Scientist: The target is a DUF4258 domain-containing protein from the Parcubacteria group.

Target sequence: MRIYYTKHAKERMTLRKITEAMLKASLIDPDEIAYGYFGRSIVFKKFIQGVIKVVFIKEKNKQIIISVIWHSRNKKL

Starting antibody Fv, numbered sequentially along each chain: VH: DVQLQESGPGLVKPSQSLSLTCSVTGYSITDEAYWNWIRQFPGNKLEWMGYIDNEGDTNYNPSLKNRVSITRDTSKNQFFLKLNSVTAEDTARYYCTRLYLYDPYWGQGTLVTVSA VL: DIVMTQSQKFMSTSVGDRVSITCKASQNIQGFLAWYQQKPGQSPKLLIYSATSRATGVPDRFTGSGSGTDFTLTINNMKSEDLADYFCQQSYGTTLTFGAGTKLELK

Predicted starting complex, target first:
Amino acid sequence: MRIYYTKHAKERMTLRKITEAMLKASLIDPDEIAYGYFGRSIVFKKFIQGVIKVVFIKEKNKQIIISVIWHSRNKKL
Amino acid sequence: DVQLQESGPGLVKPSQSLSLTCSVTGYSITDEAYWNWIRQFPGNKLEWMGYIDNEGDTNYNPSLKNRVSITRDTSKNQFFLKLNSVTAEDTARYYCTRLYLYDPYWGQGTLVTVSA
Amino acid sequence: DIVMTQSQKFMSTSVGDRVSITCKASQNIQGFLAWYQQKPGQSPKLLIYSATSRATGVPDRFTGSGSGTDFTLTINNMKSEDLADYFCQQSYGTTLTFGAGTKLELK
Repeated sequence: MRIYYTKHAKERMTLRKITEAMLKASLIDPDEIAYGYFGRSIVFKKFIQGVIKVVFIKEKNKQIIISVIWHSRNKKL
Repeated sequence: DVQLQESGPGLVKPSQSLSLTCSVTGYSITDEAYWNWIRQFPGNKLEWMGYIDNEGDTNYNPSLKNRVSITRDTSKNQFFLKLNSVTAEDTARYYCTRLYLYDPYWGQGTLVTVSA
Repeated sequence: DIVMTQSQKFMSTSVGDRVSITCKASQNIQGFLAWYQQKPGQSPKLLIYSATSRATGVPDRFTGSGSGTDFTLTINNMKSEDLADYFCQQSYGTTLTFGAGTKLELK
């Protein structure tokens, strides 16, 4: 399964300090799955820092990442 | 909380343009969402007309054949529908909606009648 | 366009019944399916998203099932407040399309 990023998604991951490892964990083992609008799938994954939301288009052999954000963020530890 | 309110003329003559405003409170139209126009015909059939998203990009129902345009004014937190060359078949209740995740918001809708 | 077919335009039922409303998509839409309820004079209200998940505040007597092309909304223990129009809506394609609706009526 190949992962492709939109320009904005990759830039925003860097700015928000969301790693590719966090993204891959969210896609492989999500805590919640939803079907959004206009063909966009949504997954949520809990981390100690907060909850990541990934918005992507799922195709047969690839996943196109549209958005990756902190859906919620835990207080500093 | 989030509220959407449609406004505009309730009566439009054939061949003219229909123009509606959606006023949004409780959420910025530049925050992540799709800002849609959906109409409901006599007989209850629903038709999605198109959206403008939080970045200002648009997507239209091809069945409307370039008659539709959706624009926004972010300083007023409003988005707009324009439908050109209307006929009696465009008589419907027009809703503006916010679509995001699983939490859709609908305006109450405004009736637009197309009649000579 | 993805055509959404609700084969029953009207359904007669009684309080306490189990009611099933069906919706068929013209192509595989996976789980990109929502159910809306609409009462007279009101805007549509979301009941079910992602084919099977209840929206916030929706009673658990409403259940959604199906995936791919065939979808069902089931109302267990039907109540008089459940009399309404019910619409399915796909969100898989580049457009949104709705079924023609099913009107639930008392016998």

Colleague: The structures and effects are all computational, so a prediction, not an assay, decides each outcome.

Scientist: What verdict would you give heavy-chain Y to L at position 34, N to Y at 36 and N to Y at 59?

Colleague: Unfavourable; predicted binding falls sharply. In CDR-H1, Y34 rests against target F38 and hydrogen-bonds to target R40, a bond leucine's side chain cannot make. Both asparagines only graze F38. The mutant has no reliable pose, and no single substitution can be blamed.

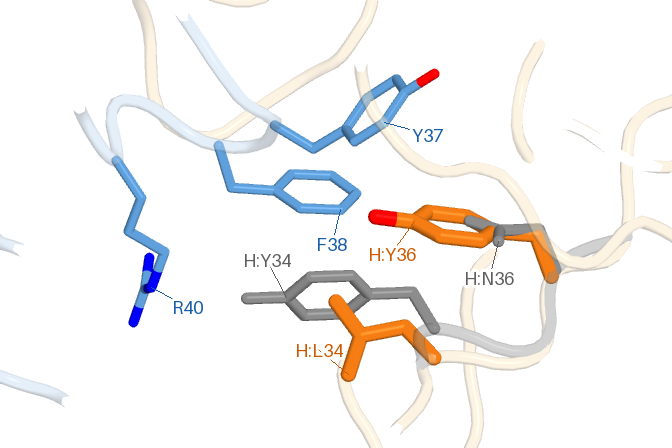
Heavy-chain Y34L and N36Y overlaid on the earlier pose near target Y37, F38 and R40, with old side chains gray, new ones orange and target residues blue. These views use one predicted model apiece and draw its polar contacts as dashes; the text counts only contacts that most of the models share.

Scientist: Is the binder worse after light-chain S to K at position 50?

Colleague: Yes, it is predicted to bind far worse. Lysine in CDR-L2 still lies against target Y35 but loses serine's hydrogen bond to that backbone. Heavy-chain Y102 gains such a bond, while light-chain S91 loses its bond to target G36 and heavy-chain L101 leaves target I42. The longer side chain seems to unsettle the fit.

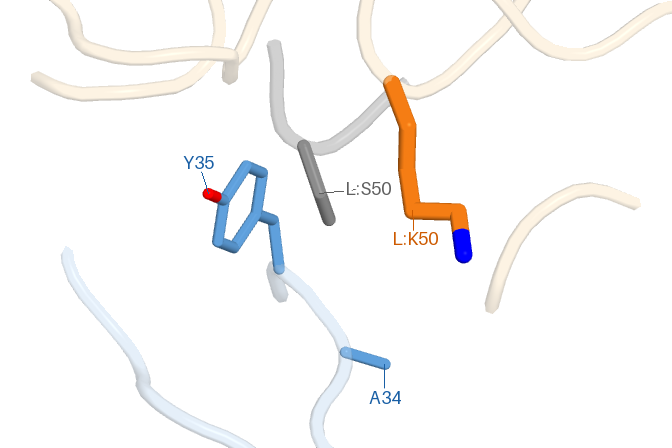
Light-chain S50K beside target A34 and Y35.

Scientist: Predict the consequence of light-chain S to E at position 91.

Colleague: Much weaker engagement is expected. In CDR-L3, S91 contacts target Y37, hydrogen-bonds to the G36 backbone, and pairs its own backbone with F38 and G39. Glutamate gives no dependable pose, perhaps because this snug site suits neither its length nor its charge.

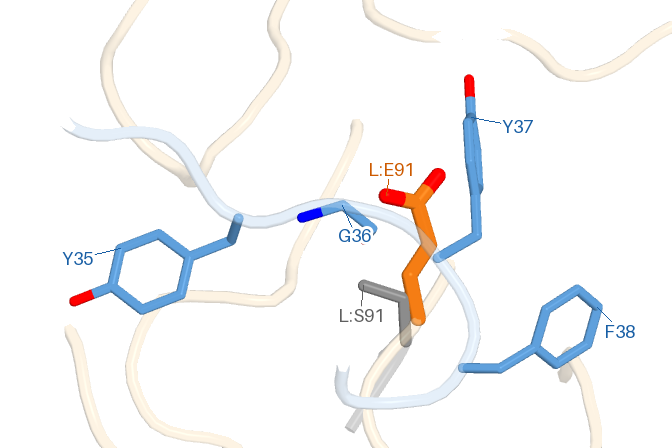
Light-chain S91E with target Y35 through F38.

Scientist: Could heavy-chain N to Y at position 36, with light-chain G to M at 31, boost predicted binding?

Colleague: No, the pair is predicted to reduce binding greatly. The original residues just brush target F38 and Y35, respectively. Both replacements add bulk, but with the pose uncertain, the contacts don't explain the loss.

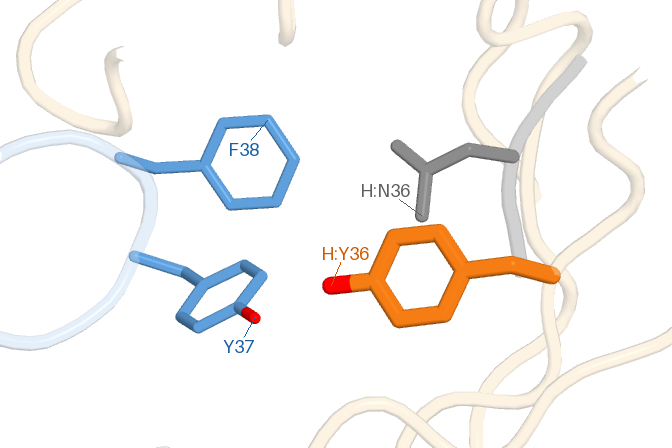
Heavy-chain N36Y near target Y37 and F38.

Scientist: What is your verdict on light-chain F to V at position 32?

Colleague: Unfavourable; computed binding drops steeply. This CDR-L1 ring covers target Y35, G36, G39 and R40. Glycines leave backbone exposed for a flat ring to lie on, and valine presumably cannot span that surface. No convincing pose emerges.

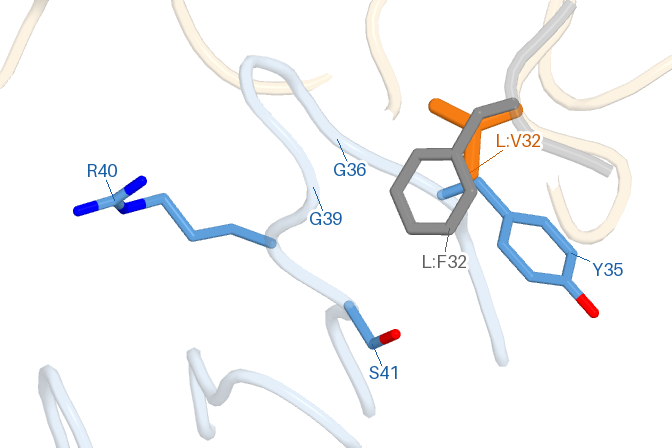
Light-chain F32V overlaid on the earlier pose, with target Y35, G36, G39, R40 and S41.

Scientist: Is predicted binding worse after heavy-chain Y to W at position 51 and L to A at 101, plus light-chain G to I at 31?

Colleague: Yes, far worse in the prediction. Y51 in CDR-H2 meets target F38, L101 in CDR-H3 meets target I42, and G31 skims target Y35. Added bulk or lost reach could each matter, but the mutant's placement is too uncertain to tell.

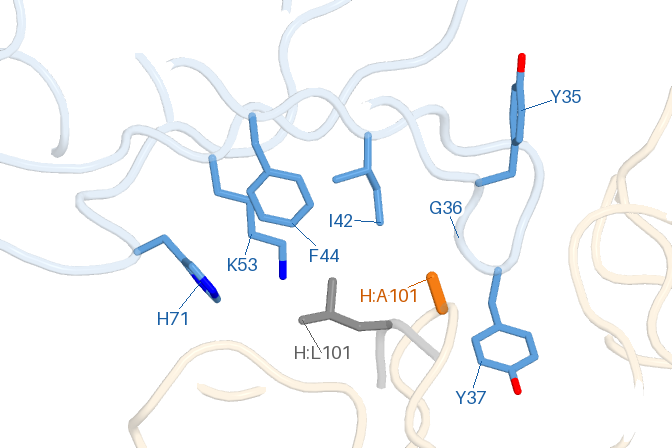
Heavy-chain L101A amid target residues including Y37, I42 and K53.

Scientist: What follows from heavy-chain Y to I at position 51, with light-chain F to G at 32 and Y to K at 49?

Colleague: The prediction is weaker engagement. Isoleucine keeps the contact with target F38, and framework position 49 has no consistent target contact either way. Glycine retains only a faint touch on target Y35. The missing ring is a plausible cause, though the contacts don't explain why this loss is milder than valine's.

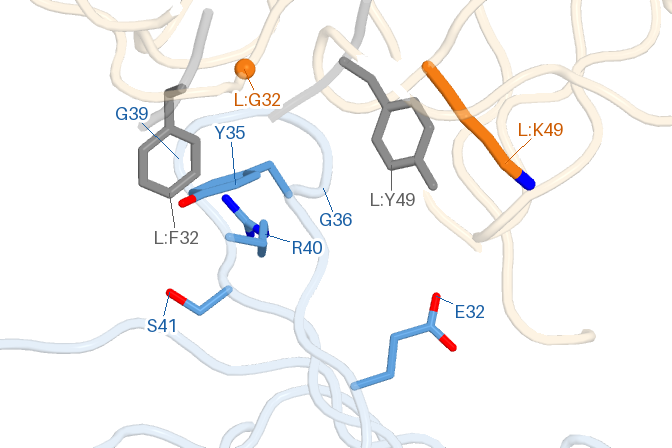
Light-chain F32G and Y49K, with target residues including Y35, G36, G39 and R40.

Scientist: Could heavy-chain L to R at position 99 and light-chain G to L at 93 improve modelled binding?

Colleague: No, binding is expected to fall a long way. L99 in CDR-H3 gives target Y37 a nonpolar partner, while G93 lightly touches target F38 and G39. Either a buried charge or crowding might explain why the mutant finds no settled pose.

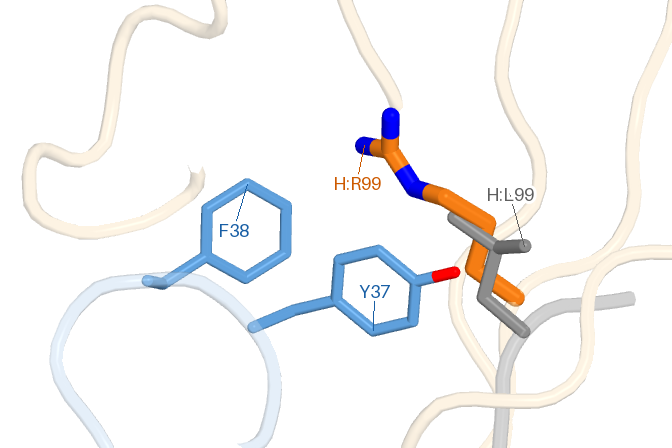
Heavy-chain L99R near target Y37 and F38.

Scientist: How would you judge light-chain S to L at position 50?

Colleague: Unfavourable; modelled binding goes far down, with no trustworthy pose. Like lysine, leucine is larger than serine and lacks the hydroxyl that can bond to the target Y35 backbone. Together they suggest a need for something small and polar.

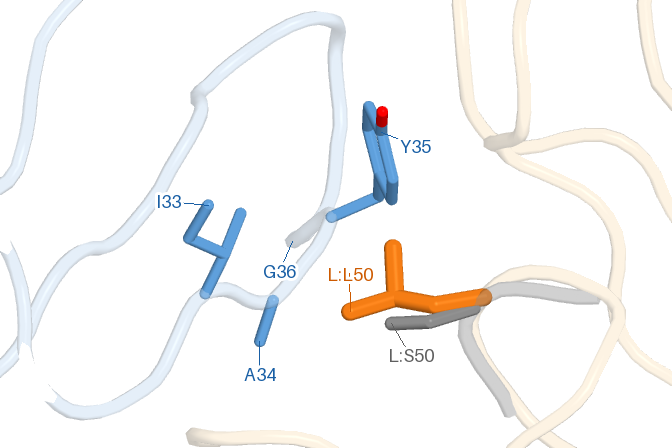
Light-chain S50L overlaid on the earlier pose, beside target I33 through G36.

Scientist: Is the binder worse after heavy-chain Y to W at position 34 alone?

Colleague: No, it is predicted to bind better. Tyrosine touches target F38 and hydrogen-bonds to R40, whereas tryptophan lies against Y37, F38 and R40 together. The broader ring apparently outweighs losing both that bond and the salt bridge from heavy-chain E32 to target K53. This mutant becomes the best design so far.

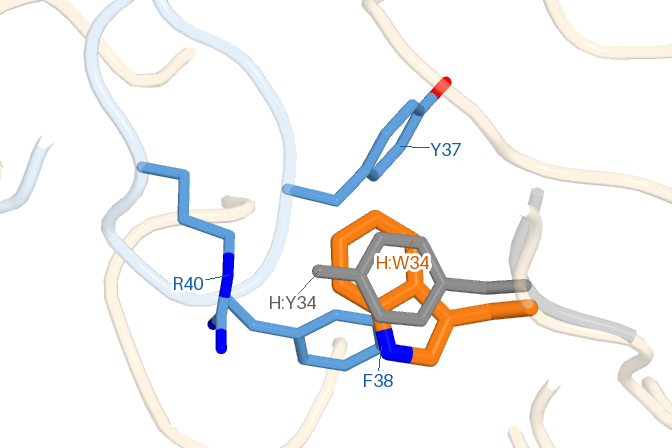
Heavy-chain Y34W with target Y37, F38 and R40.

Scientist: Building on that, predict the effect of light-chain G to W at position 93.

Colleague: Modelled engagement is much weaker. Glycine grazes target F38 and G39, and tryptophan grazes only F38. That small difference doesn't explain the drop. Glycine's flexibility may help CDR-L3 hold its neighbouring backbone bonds to the target.

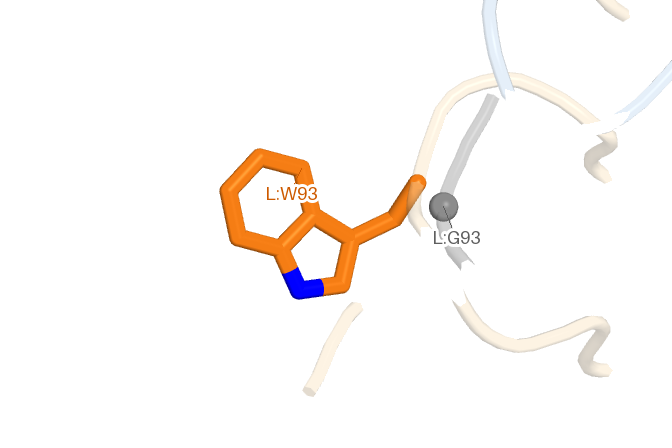
Light-chain G93W, with no target residue close enough to be drawn.

Scientist: Could heavy-chain Y to V at position 102, with light-chain G to R at 31, boost computed binding?

Colleague: Yes, it is predicted to. In the best design so far, Y102 in CDR-H3 contacts target A34 and L77 and hydrogen-bonds to the L77 backbone. Valine only skims target A34 through Y37 and I42. Arginine in CDR-L1 turns a slight touch on target Y35 into real packing, as its long, flat-ended side chain can against a ring. Neither is isolated, and both carry forward.

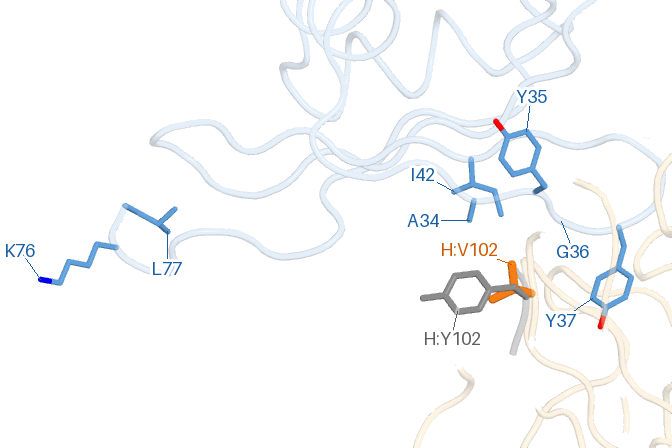
Heavy-chain Y102V with target residues including A34, Y37, I42 and L77.

Scientist: What verdict goes to heavy-chain Y to F at position 51 and P to I at 104, with light-chain S to I at 50?

Colleague: Unfavourable; predicted binding is far below the best design so far, and the pose is unresolved. Y51 contacts target F38, P104 brushes target Y37, and S50 bonds to the target Y35 backbone. Losing that serine is a reasonable suspect, given lysine and leucine, but the others may contribute.

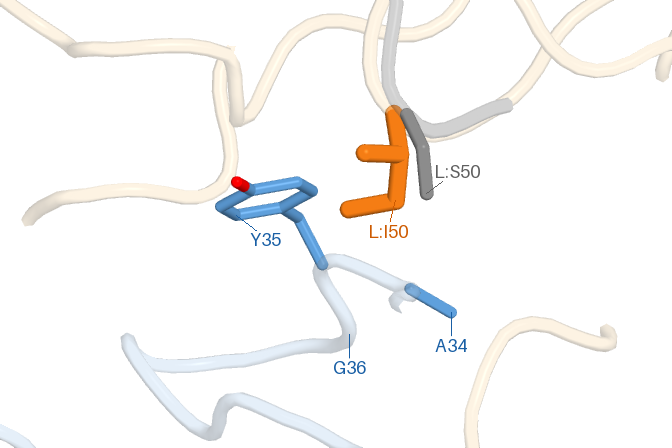
Light-chain S50I overlaid on the earlier pose, near target A34, Y35 and G36.

Scientist: Is modelled binding worse after heavy-chain Y to K at position 100 and L to D at 101, plus light-chain Y to H at 92?

Colleague: No, the prediction is better binding. Aspartate keeps leucine's contacts with target I42 and K53 and adds a salt bridge to K53, though a backbone bond to target Y37 disappears. Y100 only grazes target Y37 and K53, and its replacement puts a like charge near K53. Histidine preserves the backbone bond to target G39. The salt bridge may drive the gain, but that is an inference. All three carry forward.

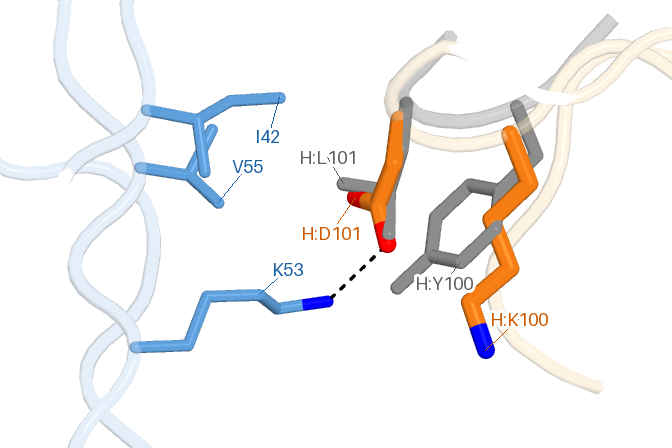
Heavy-chain L101D and Y100K with target I42, K53 and V55.

Scientist: What do you predict for heavy-chain Y to R at position 51, with light-chain F to Y at 32 and L to D at 96?

Colleague: Much weaker engagement is expected, in a different pose. Y51 and L96 both flank target F38, whereas arginine scarcely reaches target Y37 and aspartate has no lasting contact. Position 32 leaves target Y35, G39 and R40 to contact I57 and hydrogen-bond to the K58 backbone. Two charges plausibly spoil the nonpolar pocket for F38.

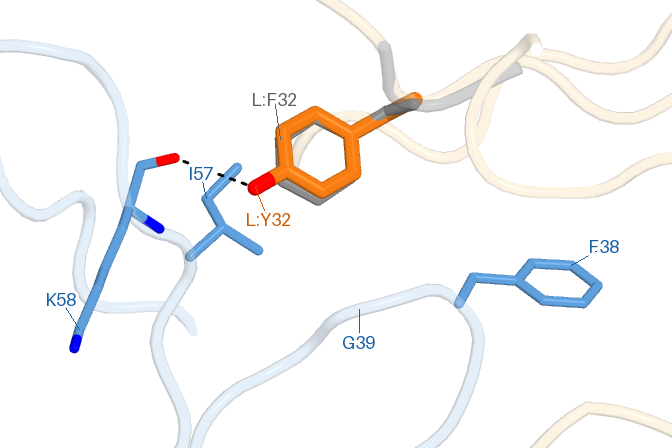
Light-chain F32Y, with the old binder overlaid on the new pose and target F38, G39, I57 and K58 drawn.

Scientist: Could heavy-chain D to E at position 101, with light-chain S to H at 91 and G to N at 93, strengthen predicted binding?

Colleague: No, computed binding weakens greatly. Glutamate keeps the salt bridge to target K53, histidine keeps serine's contacts and adds packing on target G36, and asparagine grazes target F38 and G39 as glycine does. The contacts don't explain the loss, although light-chain positions 91 and 93 also fare badly when enlarged singly.

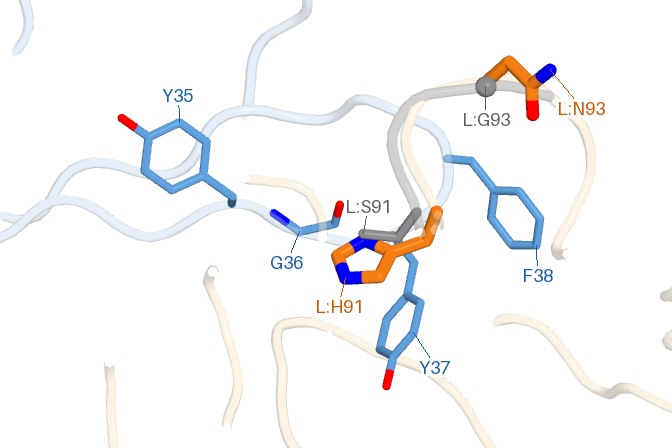
Light-chain S91H and G93N near target Y35 through F38.

Scientist: Which design is best overall?

Colleague: The one with heavy-chain W34, K100, D101 and V102 and light-chain R31 and H92. It has a confidently modelled interface and is predicted to bind far better than the start.

Its sequence: VH: DVQLQESGPGLVKPSQSLSLTCSVTGYSITDEAWWNWIRQFPGNKLEWMGYIDNEGDTNYNPSLKNRVSITRDTSKNQFFLKLNSVTAEDTARYYCTRLKDVDPYWGQGTLVTVSA VL: DIVMTQSQKFMSTSVGDRVSITCKASQNIQRFLAWYQQKPGQSPKLLIYSATSRATGVPDRFTGSGSGTDFTLTINNMKSEDLADYFCQQSHGTTLTFGAGTKLELK

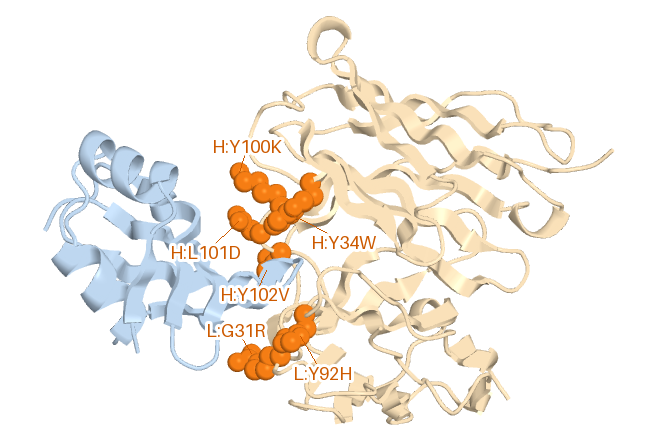
The whole final complex, with the target pale blue, the binder pale orange and side chains that differ from the start as orange spheres.

Scientist: What does this target want from a binder?

Colleague: The predictions favour a close fit around its strand and loop from Y35 to R40. Target F38 sits among aromatic and nonpolar side chains: heavy-chain W34, W48 and Y51 and light-chain L96. Heavy-chain L99 supports target Y37, and tryptophan at heavy-chain 34 is the only substitution that helps on its own.

On the light chain, they favour the broad F32 ring, small serines at 50 and 91 for bonding to target backbone, and glycine at 93. Light-chain R31 against target Y35 and heavy-chain D101 paired with target K53 look useful, though each arrives with other substitutions.

They argue against enlarging light-chain 50, 91 or 93, shrinking light-chain 32 and, less certainly, putting charges into the nonpolar pocket around target Y37 and F38.